The target is a DUF1059 domain-containing protein from a Deltaproteobacteria bacterium.

Target sequence: MMVKFLVSCRACQRPVMLTARISDPELAELREHLRTAHPAMRLPPSPGVEETLQYFRVEPESGLHEAA

Starting nanobody binder, numbered sequentially along the chain: QVQLQQSGGGLVQAGGSLRLSCAASGRTFRTLLTGWFRQAPGKEREFVGGIIFIFDRTTYADSVRGRFTISRDDAKATVYLQMNSLKPEDTAVYYCATATGSILSLDLSDMDIWGQGTQVTVSS

A model of the two together, with the target as the first chain:
Amino acid sequence: MMVKFLVSCRACQRPVMLTARISDPELAELREHLRTAHPAMRLPPSPGVEETLQYFRVEPESGLHEAA
Amino acid sequence: QVQLQQSGGGLVQAGGSLRLSCAASGRTFRTLLTGWFRQAPGKEREFVGGIIFIFDRTTYADSVRGRFTISRDDAKATVYLQMNSLKPEDTAVYYCATATGSILSLDLSDMDIWGQGTQVTVSS
Repeated sequence: MMVKFLVSCRACQRPVMLTARISDPELAELREHLRTAHPAMRLPPSPGVEETLQYFRVEPESGLHEAA
Repeated sequence: QVQLQQSGGGLVQAGGSLRLSCAASGRTFRTLLTGWFRQAPGKEREFVGGIIFIFDRTTYADSVRGRFTISRDDAKATVYLQMNSLKPEDTAVYYCATATGSILSLDLSDMDIWGQGTQVTVSS
């Protein structure tokens, strides 16, 4: 079983990704969402993991798991 | 370097309860989560449940949902697995694990740091 996370933006409420893993590529996509959809936010050039994730809701999706 | 020290476990009759502990120690390194896994004899290691610290969220495998609960004590840098209504099929070595770096995943293959394992035996 693979645990997946639904990641939604707290500012606009849109789902951004459904993923089993948040690492550098996923963080880059989340930061890009903030910069393009919410330019009034002043993100530092290299925000940390928690600094990035505070703007998102991350929920394990119990019914959406990897099908074989 | 983070080390995970497990404690708890042992032998218990079906229907009983146990609480496992997973204490982090070593050089300070902020981890994002703790996963619990188990491995029964002759079987592959499987996910049991996990806690995501930044979101204070827990999730569980279907086989343990409603019977197992994960909690934490930040002052002790310790995560707990409370196991209730234990069944013989819960017999396994239980492991806590986490990943180093900036990875948020509860997948077994992403775990870098493992506890030493704790035997849980549930008798009929």

All structures and binding effects described here are computational predictions, not experimental measurements.

According to the prediction, L32→I, L104→F and D110→E together make the binder worse at holding the target than the template (the best design so far, here the starting one). In the template, L32 of CDR1 touches target V49. In CDR3, L104 lies against target F5 and I22, with a backbone hydrogen bond to I22, and D110 forms a salt bridge with target R21. The variant has no reliably modelled binding position, so the loss cannot be traced to any one mutation.

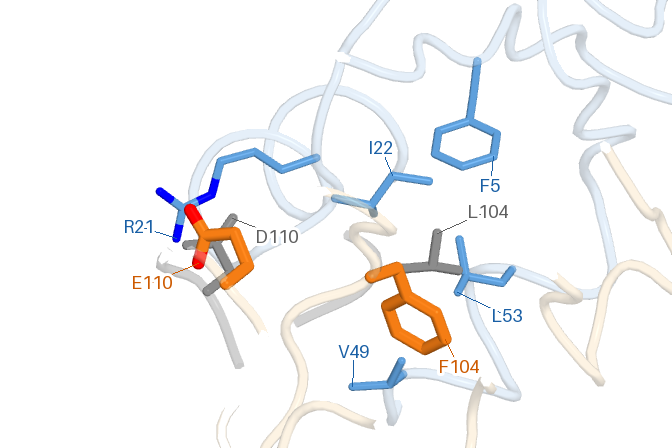
L104→F and D110→E near target F5, R21, I22, V49 and L53, with old side chains in gray, new ones in orange and target residues in blue. The close-ups each come from a single predicted structure, whose polar contacts are dashed; the text follows the consensus of the predictions, so the two can differ.

Pairing R30→H in CDR1 with T58→L in CDR2 reduces predicted binding sharply. Neither original residue holds a steady contact with the target, and the variant cannot be placed with confidence, so the contacts leave this result unexplained.

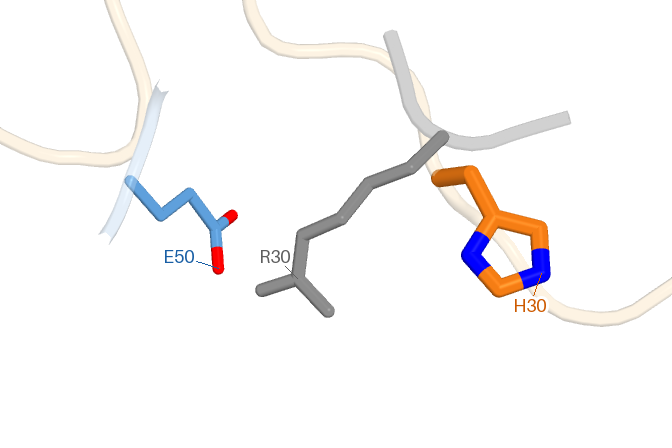
R30→H, shown with target E50.

For the variant carrying F55→Y and I103→S, computed affinity decreases greatly. F55 in CDR2 rests on target V58, while I103 in CDR3 only grazes target R21, I22 and S23. Both mutations add a hydroxyl where there was only hydrocarbon, which may be costly if it is buried without a partner, but no dependable model of the complex is available to check this.

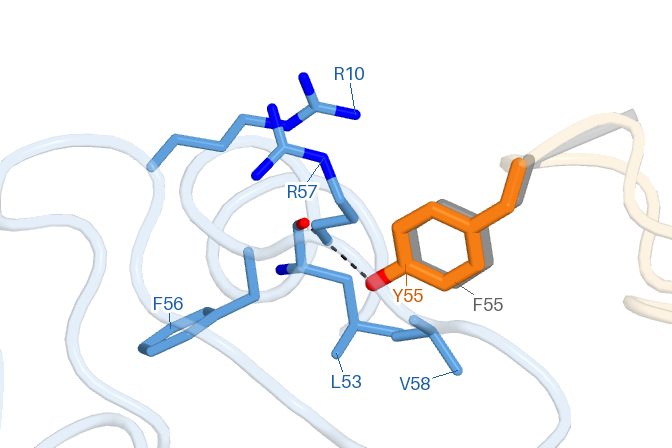
F55→Y, shown with target R10, L53, F56, R57 and V58.

Here R57→E in the binder's CDR2 is examined. Predicted binding is essentially unaffected, and the template is kept. The arginine skims target V58 and P60, whereas the glutamate settles against P60. Tolerance of a charge reversal suggests that charge matters little here, as would suit such nonpolar neighbors.

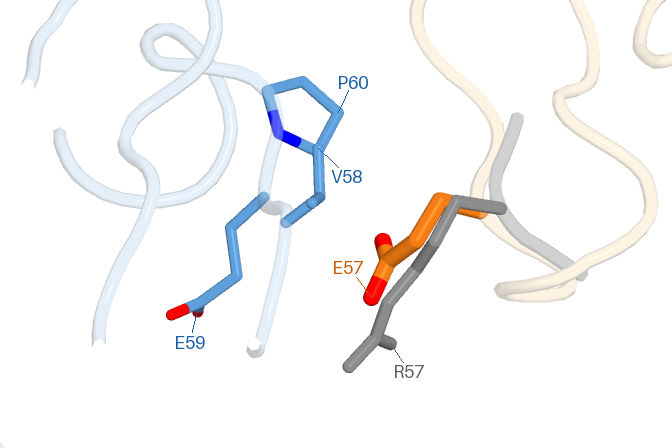
R57→E, shown with target V58, E59 and P60.

According to the prediction, D110→E alone weakens the binder's hold. The glutamate keeps the salt bridge to target R21 and also lies against that residue, and binder S105 gains a hydrogen bond to the backbone of target A20. However, binder L32 leaves target V49 and binder T59 leaves target V3. The longer side chain may preserve the ion pair at the price of a poorer fit elsewhere.

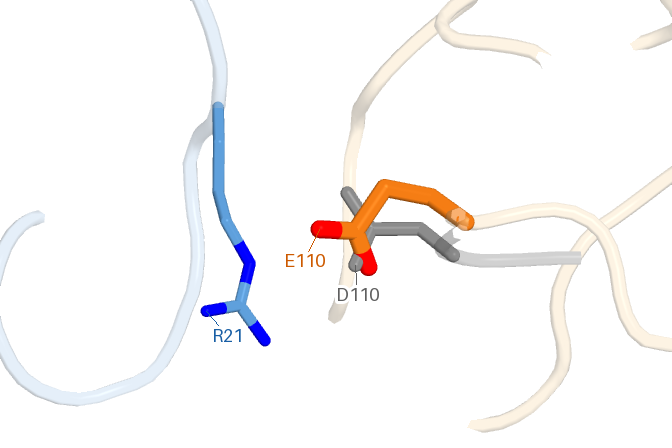
D110→E, shown with target R21.

What S102→R and I103→S, both in CDR3, do to modelled binding is reduce it. Position 102 trades its contact with target V49 for a salt bridge to target D24, and S103 sits against target S23, which the isoleucine only brushed. An exposed salt bridge competes with water and may not repay the lost contact, although the two mutations cannot be judged separately.

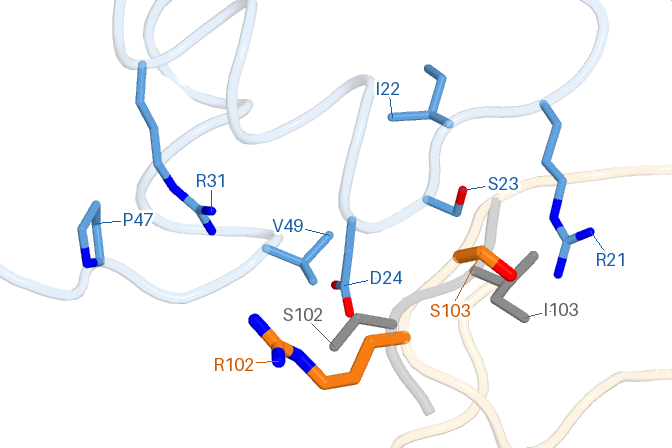
S102→R and I103→S, shown with target R21, I22, S23, D24, R31, P47 and V49.

With R57→K in CDR2 and A99→P in CDR3, predicted affinity increases, and this variant becomes the template. K57 lies against target P60 more firmly than the arginine did, though glutamate made that contact too without benefit. Position 99 has no steady target contact before or after. Proline restricts the backbone and could help preshape CDR3, but neither mutation is isolated.

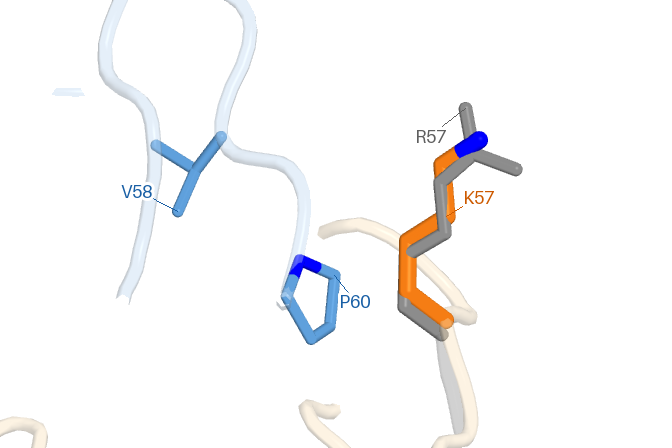
R57→K, shown with target V58 and P60.

The next variant combines F55→Y with D110→K. Computed binding is severely diminished, and the binder's position becomes uncertain. In the template, F55 touches target L53 and V58, and D110 pairs with target R21. Lysine replaces that attraction with a likely repulsion, but F55→Y also appeared in an earlier large loss and may share the responsibility.

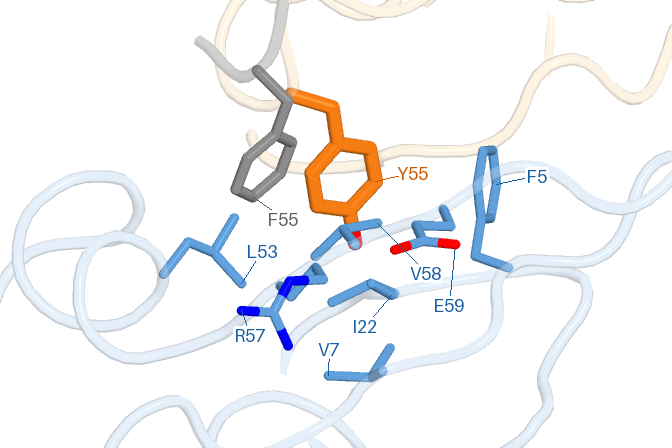
F55→Y, with the variant laid onto the earlier design's pose, near target F5, V7, I22, L53, R57, V58 and E59.

The prediction is that I103→H makes the binder worse at holding the target. The isoleucine lies along target R21, whereas the histidine hydrogen-bonds to R21 and touches target S23. In this setting, the polar bond may be worth less than the nonpolar contact it replaces.

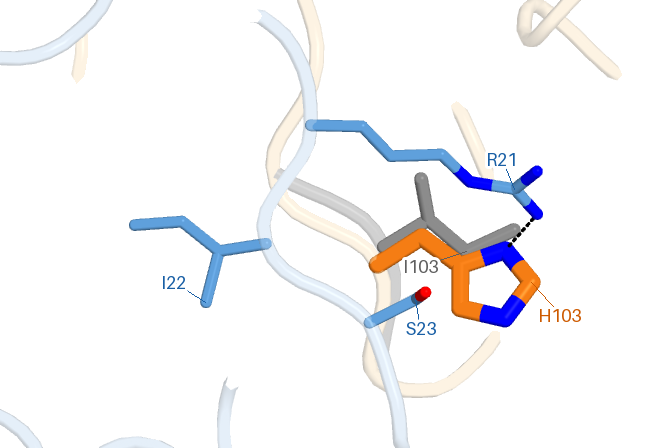
I103→H, shown with target R21, I22 and S23.

The effect of F55→H with T59→G, both in CDR2, is to reduce expected binding. H55 gives up target L53 and V58, instead hydrogen-bonding to the backbone of target F56 and leaning on target R57. Glycine at 59 loses the threonine's contact with target V3 and hardly reaches P60. Either change could account for the decline, since both withdraw from nonpolar surface.

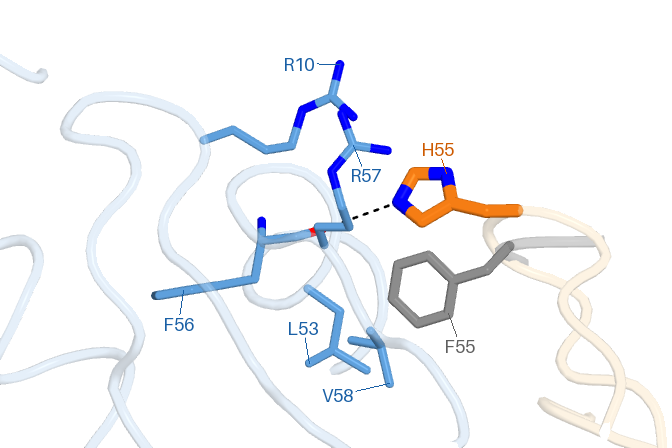
F55→H, shown with target R10, L53, F56, R57 and V58.

With L104→F and S105→T in CDR3, modelled affinity decreases. F104 retains the leucine's contacts with target F5 and I22, including the backbone hydrogen bond, and extends to target L53 and V58. T105 stays against target R21 and adds a hydrogen bond to the backbone of target A20. These added contacts do not explain a loss, though the larger ring may crowd a site that leucine already fits.

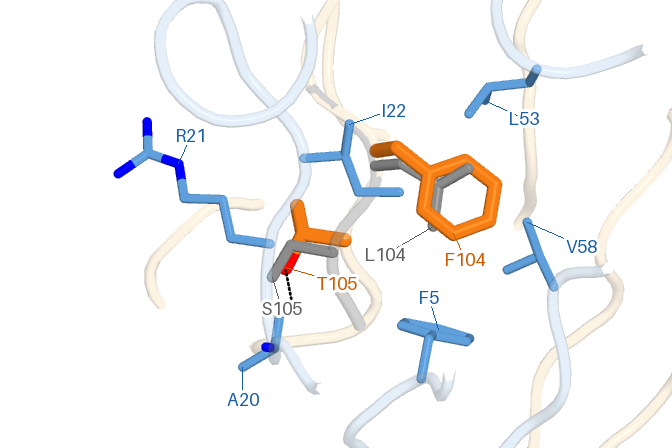
L104→F and S105→T, shown with target F5, A20, R21, I22, L53 and V58.

Here F55→G is examined. Predicted binding is enhanced, and the mutation is carried into the template. The phenylalanine's contacts with target L53 and V58 disappear, glycine makes no steady replacement, and binder I54 loses touch with target E50. The gain is therefore not explained by contacts. Glycine may relieve crowding or allow CDR2 a more comfortable turn, which would be consistent with the losses in variants carrying tyrosine or histidine here.

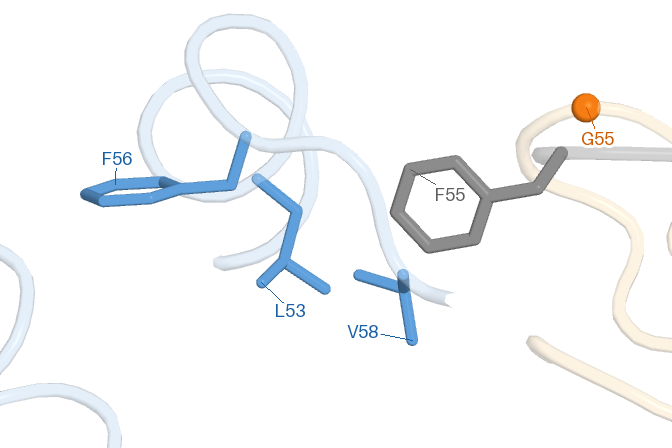
F55→G, shown with target L53, F56 and V58.

According to the prediction, I103→H on this updated template loosens the binder's hold. The histidine gives up the isoleucine's contact with target R21 and touches only target S23, this time without a hydrogen bond. A polar ring with no bonding partner is plausibly a poor exchange for the isoleucine.

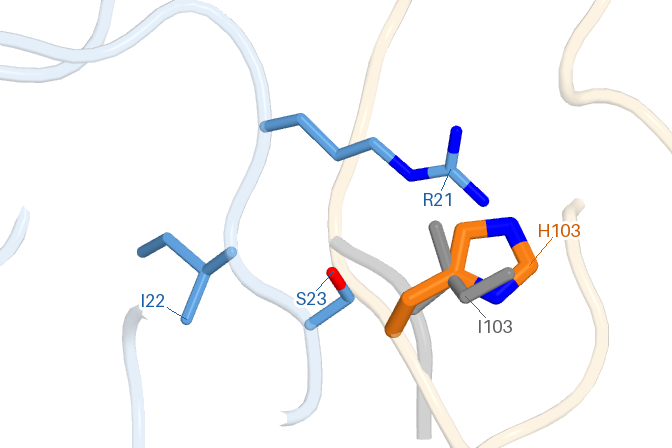
I103→H, shown with target R21, I22 and S23.

What L106→M in CDR3 does to computed binding is essentially nothing, and leucine is retained. Leucine touches both target V3 and F5, whereas methionine keeps only V3. The position appears to tolerate another flexible, nonpolar side chain of similar size.

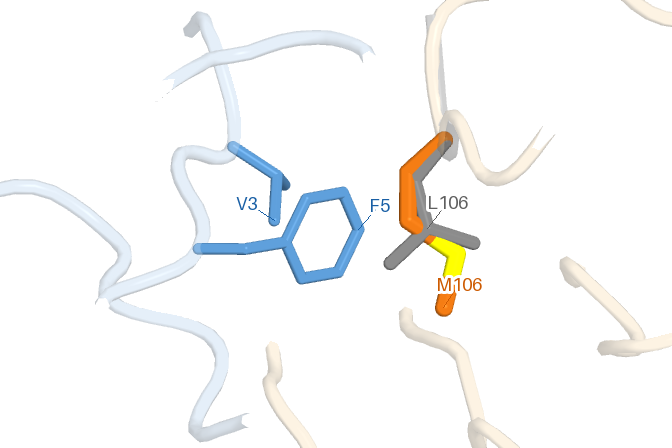
L106→M, shown with target V3 and F5.

For the variant combining L33→S in CDR1 with G101→R and I103→H in CDR3, predicted affinity increases, and all three mutations enter the template. Position 33 has no steady target contact in either form, and R101 only grazes target S23, where glycine made no lasting contact. H103 leaves target R21 to lie against S23, L27 and V49, hydrogen-bonding to target D24 and, backbone to backbone, to I22. Elsewhere, binder L32 shifts from target V49 to E50, I54 gains target V58 and D107 gains target M2, while I52 loses target P60 and S102 loses V49. Since histidine alone was unfavorable twice, one or both companion mutations probably reposition CDR3 so that the ring can reach this helical surface.

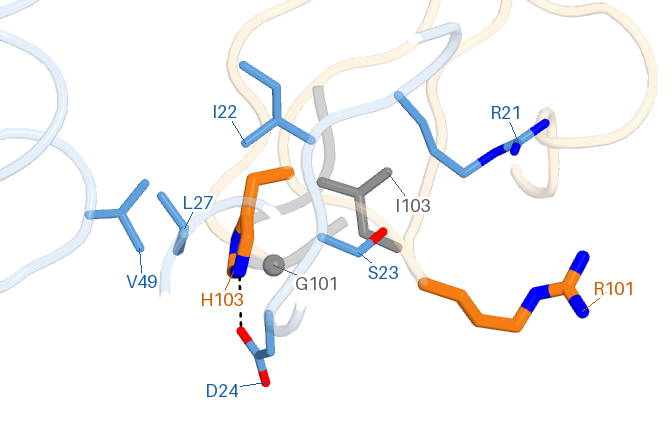
I103→H and G101→R, shown with target R21, I22, S23, D24, L27 and V49.

Next, L106→F, D107→T and D110→W are examined together in CDR3. Expected binding is greatly diminished, and no trustworthy arrangement of the complex emerges. In the template, L106 covers target V3 and F5, D107 touches target M2, and both aspartates form salt bridges with target R21. Removing both negative charges while adding two bulky rings probably leaves R21 without a partner and crowds the loop.

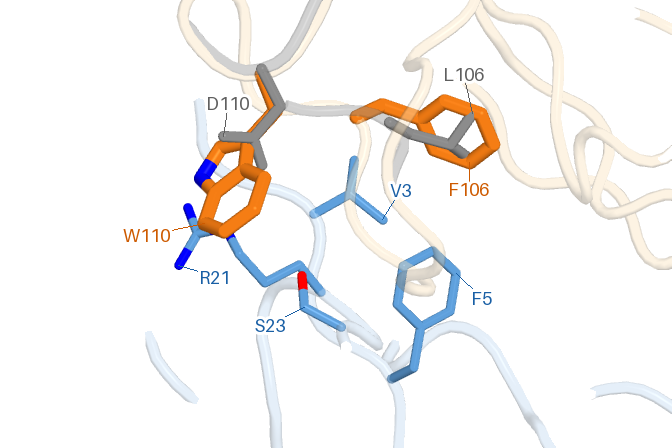
D110→W and L106→F, with the variant laid onto the earlier design's pose, near target V3, F5, R21 and S23.

According to the prediction, S102→E with L106→F makes the binder worse at holding the target. Position 102 moves from target S23 to R21 without forming a salt bridge, and F106 touches target V3 and F5 as leucine did. Binder I52 and H103 gain contact with target P60 and I22, respectively, but I54 loses target V58, D107 loses M2, and D110 no longer lies closely against R21. Either larger side chain could be shifting the fit.

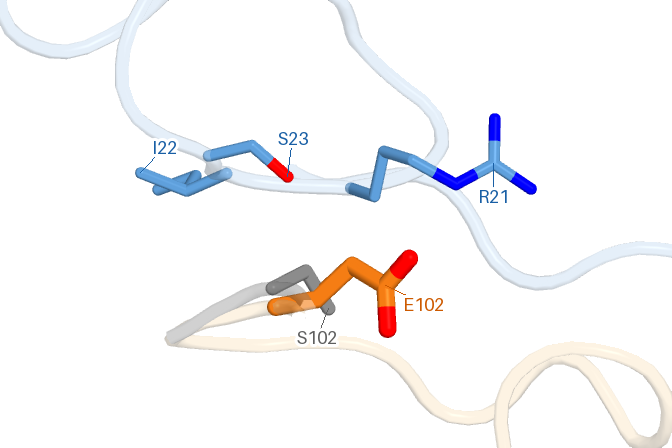
S102→E, shown with target R21, I22 and S23.

What L104→Y does to modelled binding is reduce it drastically. Tyrosine keeps the side-chain contact and backbone hydrogen bond with target I22, but leaves target F5 for L53 and V58. Binder H103 gains contact with I22, while I54 loses target V58 and D107 loses target M2. As with phenylalanine, the ring may be too large, and its hydroxyl is probably ill suited to these nonpolar surroundings.

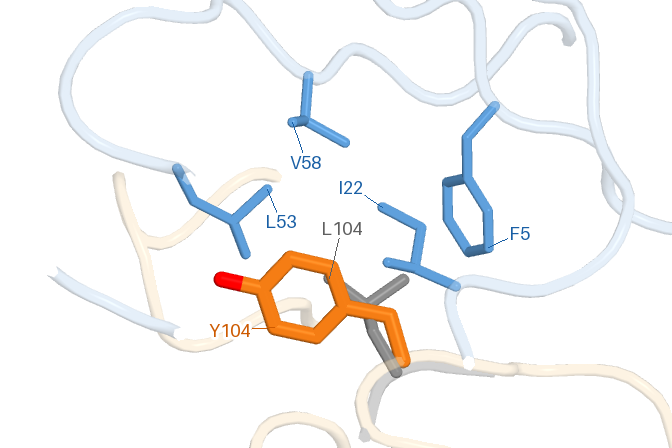
L104→Y, shown with target F5, I22, L53 and V58.

With I52→Y in CDR2 and S105→D in CDR3, computed affinity decreases steeply. In the template, I52 sits against target F5 and V58, and S105 against target R21. Tyrosine may overfill the nonpolar site, and aspartate brings more negative charge close to binder D107 and D110. The variant has no credible bound structure, so both explanations remain tentative.

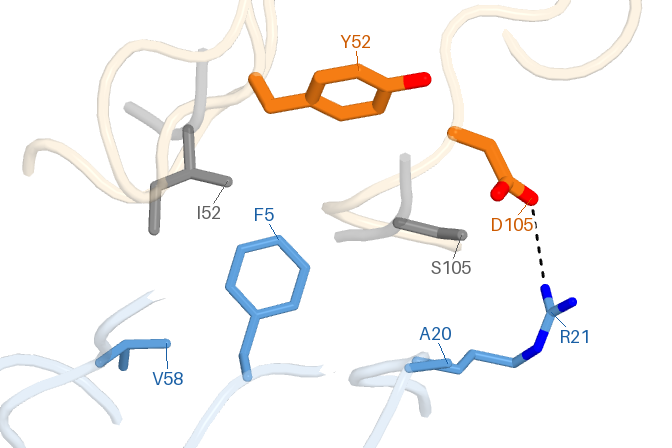
I52→Y and S105→D, shown with target F5, A20, R21 and V58.

The best design overall carries L33→S, F55→G, R57→K, A99→P, G101→R and I103→H. It is predicted to bind far better than the starting nanobody, and its interface is modelled with confidence.

Final sequence: QVQLQQSGGGLVQAGGSLRLSCAASGRTFRTLSTGWFRQAPGKEREFVGGIIFIGDKTTYADSVRGRFTISRDDAKATVYLQMNSLKPEDTAVYYCATPTRSHLSLDLSDMDIWGQGTQVTVSS

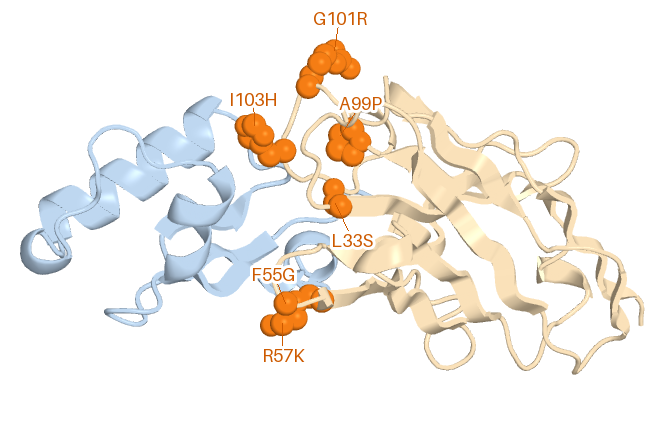
The whole final complex, with the target in pale blue, the binder in pale orange and side chains that differ from the start as orange spheres.

The predictions favor a binder that covers the target's nonpolar surface at V3, F5, I22, L53 and V58 with medium-sized aliphatic side chains. Binder I52, I54, L104 and L106 provide these, with methionine tolerated at 106, while framework F47 and CDR2 T59 also meet target V3. Binder T59 and K57 rest on target P60, and charge seems to matter little at position 57. Position 55 does best as glycine.

The favored polar contacts center on CDR3, where H103 and L104 hydrogen-bond to the backbone of target I22, and D107 and D110 pair with target R21. In CDR1, R30 forms a salt bridge with target E50 in the final model. Histidine at 103, reaching target D24, L27 and V49, is favored only in the company of S33 and R101, and the small serines at 102 and 105 are best retained.

The predictions argue against aromatic replacements at binder positions 52, 55, 104 and 106, and against lengthening or removing the acidic side chain at 110, although much of this evidence comes from combined mutations. Against this target, a variant that adds contacts is often predicted to bind less well, so the fit of the whole loop appears to matter more than any single new bond.